# Shaping a nanobody against the toxin RelE

The target, the addiction module toxin RelE from Alphaproteobacteria: MPEVVFGPAARVEIAEAAAWYEARRAGLGEAFVAEIDHIVGRMKSNSRQFPVLHRGIRRALLRHFPYGLFFLIHPDVIHVLACFHSSRDPRGWRERG

The starting nanobody: QVQLVESGGGLVQAGGSLRLSCAASGRTVSDDAMGWFRQAPGKEREFVAVVDGDGIIIDYAHSVKGRFTISRDNAKNTVYLQMNSLKPEDTAVYYCAVYDDDDDGDTTVYWGQGTQVTVSS

Here is the predicted structure of the unmutated complex.
Amino acid sequence: MPEVVFGPAARVEIAEAAAWYEARRAGLGEAFVAEIDHIVGRMKSNSRQFPVLHRGIRRALLRHFPYGLFFLIHPDVIHVLACFHSSRDPRGWRERG
Amino acid sequence: QVQLVESGGGLVQAGGSLRLSCAASGRTVSDDAMGWFRQAPGKEREFVAVVDGDGIIIDYAHSVKGRFTISRDNAKNTVYLQMNSLKPEDTAVYYCAVYDDDDDGDTTVYWGQGTQVTVSS
Repeated sequence: MPEVVFGPAARVEIAEAAAWYEARRAGLGEAFVAEIDHIVGRMKSNSRQFPVLHRGIRRALLRHFPYGLFFLIHPDVIHVLACFHSSRDPRGWRERG
Repeated sequence: QVQLVESGGGLVQAGGSLRLSCAASGRTVSDDAMGWFRQAPGKEREFVAVVDGDGIIIDYAHSVKGRFTISRDNAKNTVYLQMNSLKPEDTAVYYCAVYDDDDDGDTTVYWGQGTQVTVSS
């Protein structure tokens, strides 16, 4: 079962989104993180269920939040690169920082 | 089949800089994620940096964030790694990688031959 690793950019983006939702309503940030954890479980069981965006990079959409996780697959590791608001056009996930 | 050739490695003093290049041939890689890995003696190959085909999705290993910058020039079919503030711990063979998916969704990683980076204290 492959390990799932979150890169620094993805960790910041998830934390910022969760904080934003929690500020709107107590518990909503926890719900956001719970959905991230659910997707991680799906990645571990079958990462190929998620569509390819670019060669090597796949996108997993959250069910109840307008966000997507972007990841790539190494032989022993799934590396989550980004967590973007899904309503942004594809170019909305341009380089951060 | 894609072929990757790394260059730019060498010996450098701690605190110094190097720029690695990886030229791809055999096909255009502009739609492919590309990255850098490194392997120090006696250790497993570890992730360093990755960039998507458009240069938009970029990530780094925690140990190099803020010191290394990955970039690409699709017109030259080439990916780069600018390494600043080098430390002895960065000593390793650096490998370029390109990600390829077949029609069945299987991901294959193609590797270059590697280029040695040695950082003296």

Residues are numbered sequentially along each chain, without an antibody scheme. All structures and binding effects here come from computation, and none from measurement.

The site combines a sheet, carrying target F70, L72, H74 and L81, with a loop around target H54, R55 and I57. The nanobody's CDR2 and framework cover the sheet, CDR1 pairs its backbone with the loop, and an acidic CDR3 meets target R48, R55 and R58.

## The sheet and its edges

Trial 1, T107->N, scores below the starting design, which remains the current lead. Binder T107 only grazes target R58 and I73, yet the variant cannot be placed reliably. Such light contacts do not explain the loss.

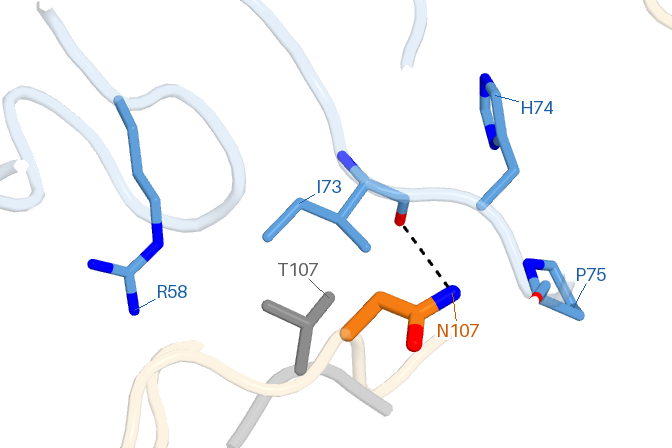
T107->N near target R58 and I73, with the old side chain gray, the new one orange and target residues blue. Here and below, any dashes link polar atoms that lie close in one sampled model; the text counts only contacts that most of the models share.

Trial 2, I57->L/D101->E/D104->N, is predicted to bind more tightly and becomes the current lead. Binder L57 still rests on target I57 and F70 but exchanges L81 for F84. The longer binder E101 trades a hydrogen bond to the target G56 backbone for a salt bridge with R58, while binder N104 preserves a backbone hydrogen bond to target R48. Binder D54 also gains a salt bridge with target R94. No single mutation can take the credit.

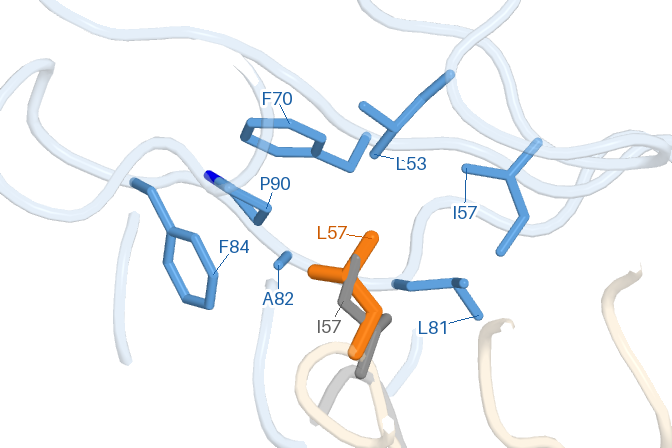
I57->L among target I57, F70, L81 and F84.

Trial 3, G53->P/Y99->R/T107->V, scores far below the current lead and yields no dependable pose. Binder Y99 lies against target G56, L72 and H74 and hydrogen-bonds to H74. Arginine probably replaces that ring poorly, although proline could also strain CDR2.

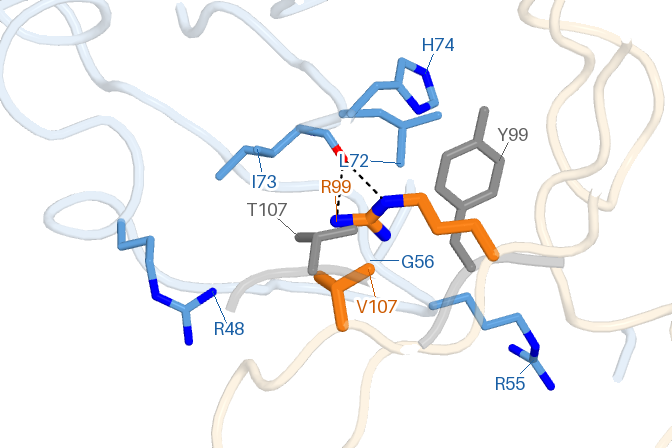
Y99->R and T107->V near target L72, I73 and H74.

## Around target H54 and the rim

Trial 4, D54->F, is computed to be unfavorable. Phenylalanine keeps contact with target H54 but gives up the salt bridge to R94, and the backbone hydrogen bond from binder D31 shifts from target R55 to H54. This lone mutation suggests that aromatic packing cannot repay the lost polar interactions.

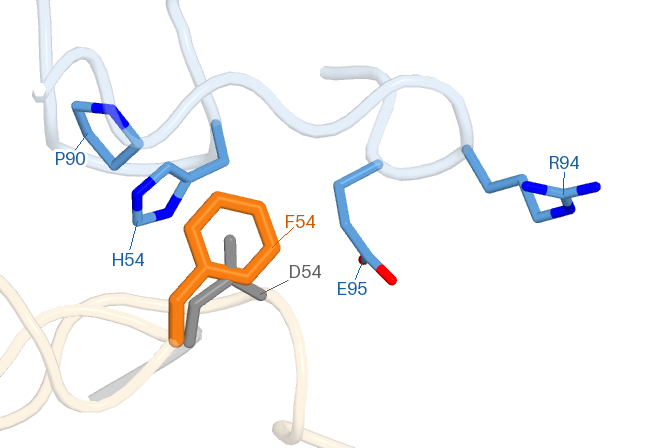
D54->F beside target H54 and R94.

Trial 5, D52->S/L57->I/E101->D, is predicted to bind more weakly. The two reversions restore older contacts at the expense of those with target F84 and R58, and binder S52 merely brushes target H54, where aspartate packs. The result agrees with trial 2, though serine may contribute.

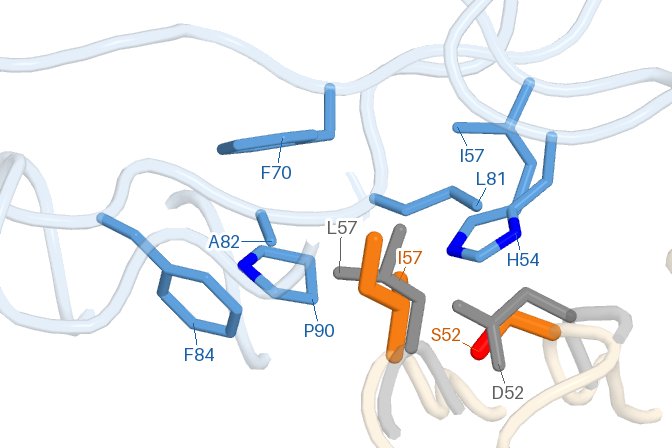
L57->I and D52->S near target H54, I57, F70 and L81.

In trial 6, R27->S/D54->N/I56->L scores far below the current lead. Removing binder R27 takes a positive charge away from target R55, but any benefit is outweighed. Binder N54 cannot form the salt bridge to target R94, binder residue 56 moves from target P90 to W93, and binder D31 loses its backbone pairing with target R55.

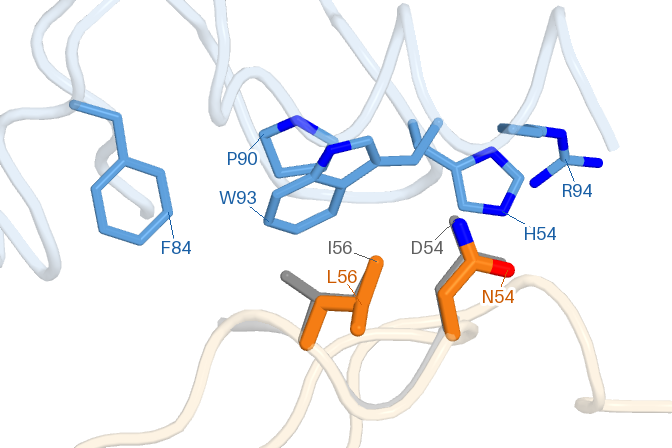
D54->N and I56->L near target P90, W93 and R94.

Trial 7, D31->Y/N104->W/T107->Y, is computed to be strongly unfavorable. Binder D31 and N104 hold target R55 and R48 through backbone hydrogen bonds, and binder T107 rests on target I73. Three large rings may crowd these spots, but the pose is too uncertain to tell.

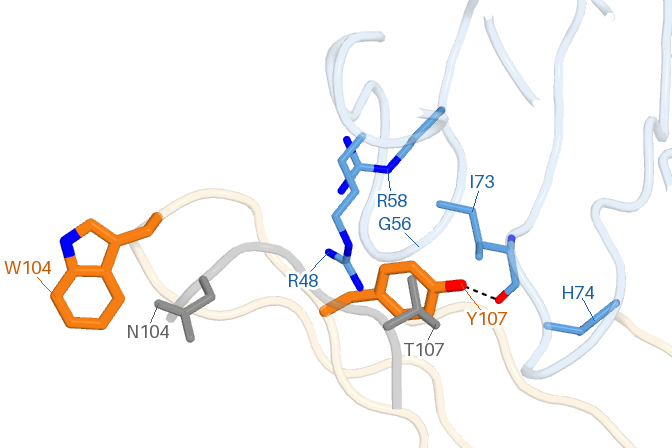
T107->Y and N104->W near target R48, R58 and I73.

Trial 8, D31->I/D52->S/D54->Y, is predicted to bind much more weakly, with no reliable placement. It removes three acids near the target H54–R55 loop, including the partner of target R94. The loss of binder D54 plausibly contributes, as in trial 4.

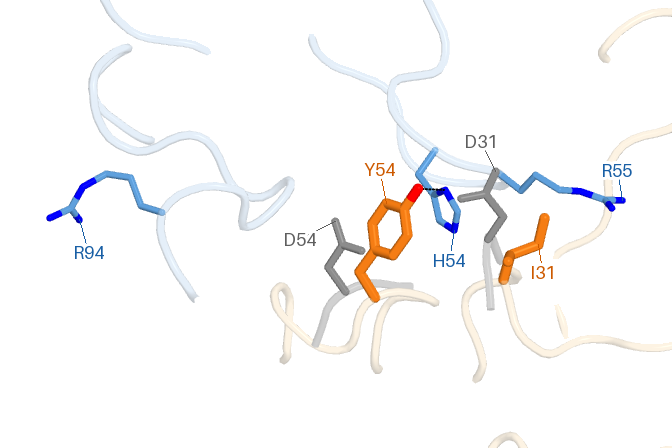
D54->Y and D31->I beside target H54, R55 and R94.

Trial 9, D54->E/N104->T/G105->A, scores far below the current lead, and its new contacts are uncertain. Glutamate keeps the charge near target R94 but changes its reach. Binder N104 and G105 use their backbones to bond to target R48 and R58, a geometry that threonine or alanine might disturb.

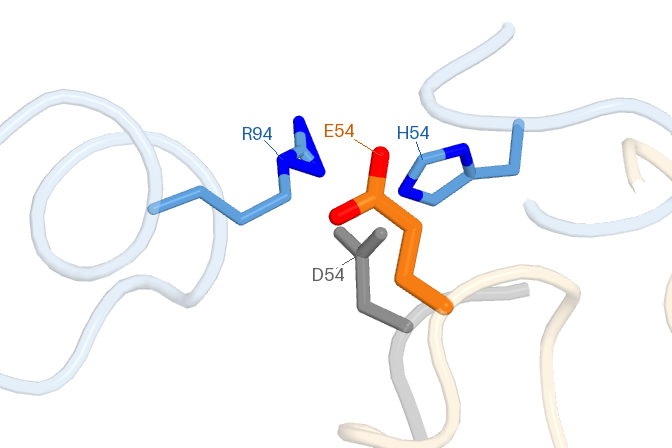
D54->E beside target H54 and R94.

## Target R55 and its neighbors

Trial 10, D32->N, is computed to be favorable, making this variant the current lead. Binder N32 still lies against target R55 without the salt bridge. Binder D100 adds packing to its own bridge with R55, and binder E101 switches from target R58 to the G56 backbone. Perhaps the second acid on R55 is redundant, costing more in desolvation or repulsion than it returns.

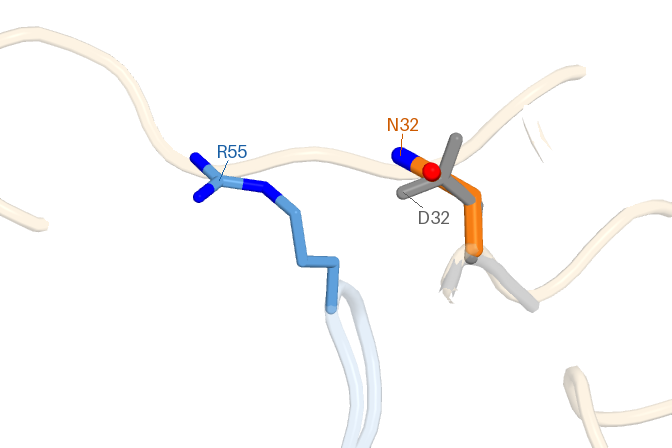
D32->N beside target R55.

For trial 11, D100->E/E101->K/G105->R, the variant is predicted to bind much more weakly. No trustworthy pose emerges. The mutations lengthen the acidic partner of target R55 and add positive charges at positions facing target R55 and R58, so repulsion is a reasonable suspect.

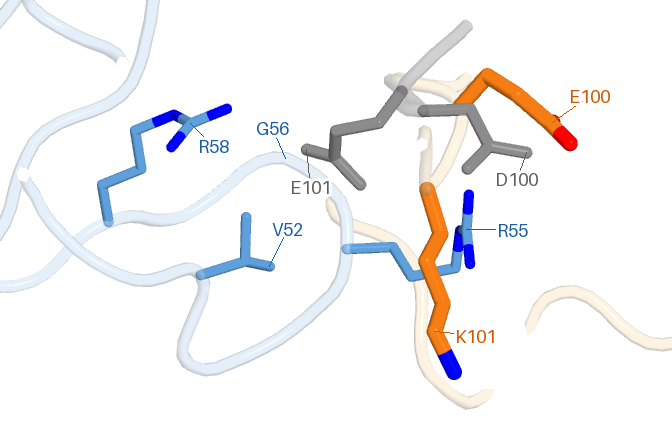
E101->K and D100->E, overlaid on the earlier design's pose, near target R55 and R58.

Trial 12, A33->E/D52->L/E101->Q, scores far below the current lead and leaves the pose unresolved. Binder A33 pairs its backbone with target R55 and, like binder D52, touches target I57. Larger side chains may not fit there, while glutamine removes a charge near target R55.

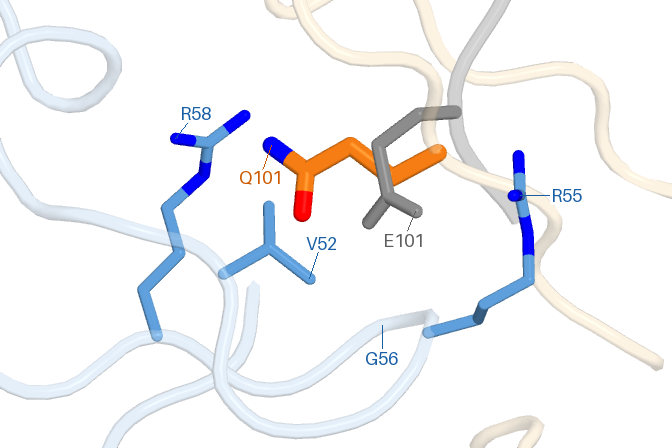
E101->Q, overlaid on the earlier design's pose, near target V52, R55 and G56.

Trial 13, D100->H/E101->F/N104->A, is computed to be highly unfavorable. Rings replace the acids that bridge to target R55 and hydrogen-bond to the target G56 backbone. Losing these polar anchors could explain why the variant has no convincing placement.

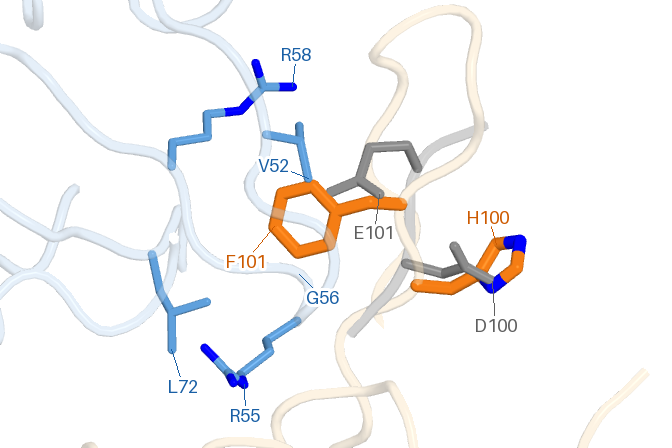
E101->F and D100->H near target V52, R55 and G56.

Trial 14, L57->V/D100->W/T107->S, scores far below the current lead, with no dependable new contacts. Tryptophan cannot keep the salt bridge to target R55, and the smaller valine and serine may pack less well against target F70 and I73, respectively.

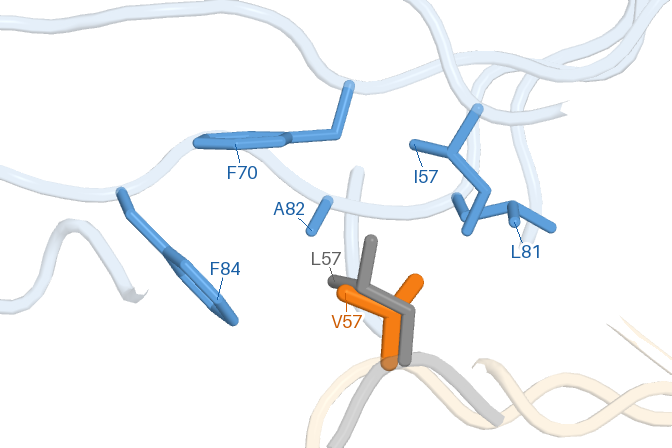
L57->V among target I57, F70 and F84.

In trial 15, D54->E/Y99->L/E101->W is predicted to bind much more weakly. Each mutation alters a side chain that hydrogen-bonds to the target, at H54, H74 and G56 respectively. The new pose is uncertain, and the blame cannot be divided.

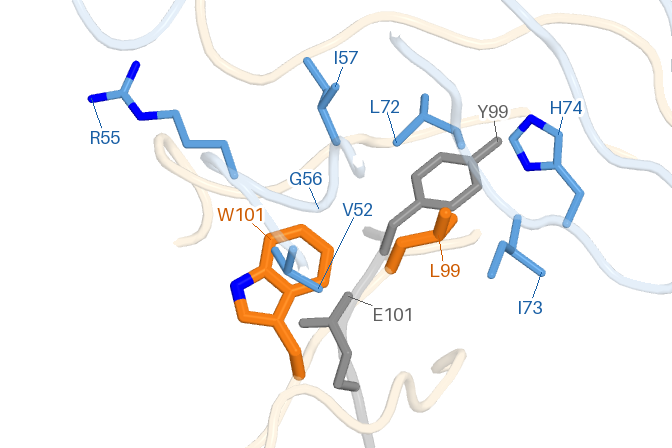
E101->W and Y99->L near target R55, G56, L72 and H74.

Trial 16, A33->V/L57->I/D100->L, is computed to be strongly unfavorable and cannot be placed with confidence. Two beta-branched residues arrive at positions touching target I57, and target R55 loses its acidic partner. Every variant at binder D100 so far fares badly, but always alongside other mutations.

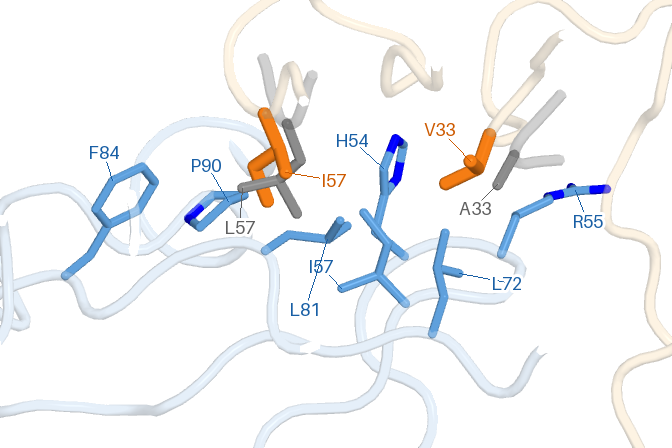
L57->I and A33->V near target R55, I57 and L81.

## The flanks at target I57, R48 and P75

Trial 17, D52->S/D106->N/V109->I, scores above the current lead and replaces it. Binder S52 keeps contact with target I57, and binder N106 holds target R48 with a hydrogen bond in place of a salt bridge. The larger binder I109 settles against target P75, which valine only grazes. Binder F37 joins it there, while binder I56 shifts from target P90 to W93. Added packing may explain the gain, but no mutation is isolated, and S52 also appears in two losing variants.

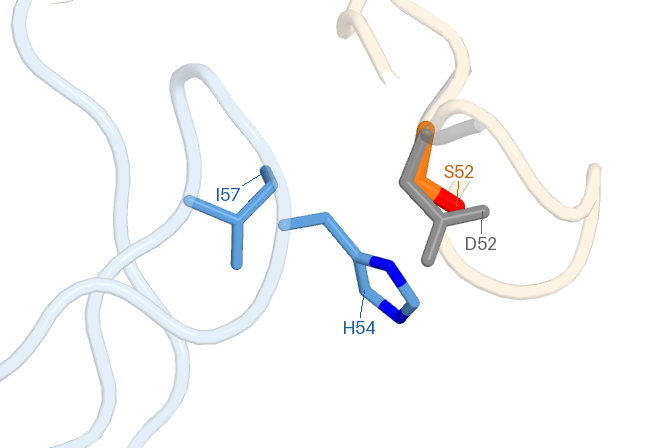
D52->S beside target H54 and I57.

Trial 18, D31->G/S52->H/T107->S, is predicted to bind much more weakly. Binder H52 reaches target H54, I57 and W93, binder S107 hydrogen-bonds to target R58, and binder D54 trades its hydrogen bond with target H54 for a salt bridge with R96. However, binder residues 31 and 33 both lose their backbone pairing with target R55, and binder L57 leaves target I57. The new contacts apparently cannot compensate.

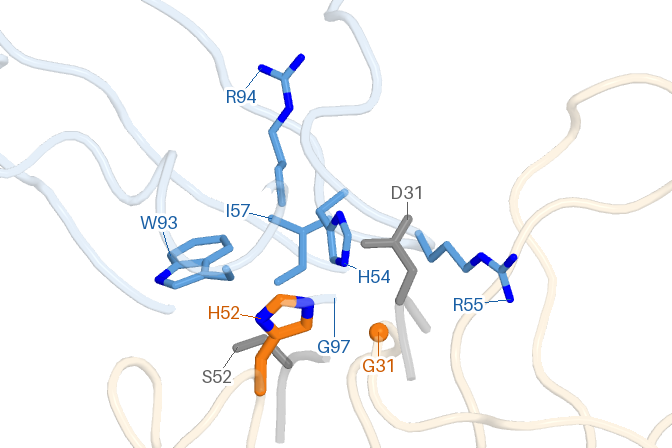
D31->G and S52->H near target H54, R55, I57 and W93.

## The whole interface

The best design is that of trial 17, carrying D32->N/D52->S/I57->L/D101->E/D104->N/D106->N/V109->I. It scores far above the start, and its interface is predicted with moderate confidence.

Its sequence: QVQLVESGGGLVQAGGSLRLSCAASGRTVSDNAMGWFRQAPGKEREFVAVVSGDGILIDYAHSVKGRFTISRDNAKNTVYLQMNSLKPEDTAVYYCAVYDEDDNGNTTIYWGQGTQVTVSS

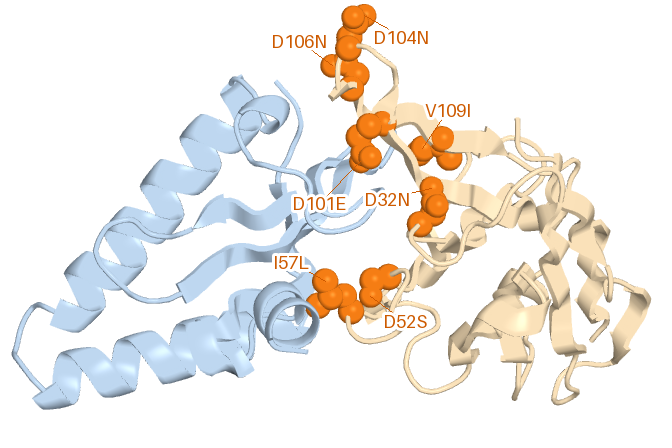
The final complex, with the target pale blue, the binder pale orange and side chains that differ from the start as orange spheres.

The predictions favor a binder that grips the target R55 loop through the backbones of binder D31 and a small A33, supported by acidic D100 and E101. Over the target sheet, they favor aromatic binder F37, F47 and Y99, with leucine at 57 and isoleucine at 109. At the rim, they favor binder aspartate at 54, threonine at 107 and a flexible glycine at 105. Only positions 32, 54 and 107 are tested alone, so the other preferences are more tentative.

Although the site is rich in arginine, it does not appear to need every acid: neutral asparagine is favored at binder 32 and accommodated at 104 and 106. The predictions argue against positive charges facing target R55 and R58, new bulky rings in CDR3, and extra contacts gained at the cost of backbone pairing with target R55.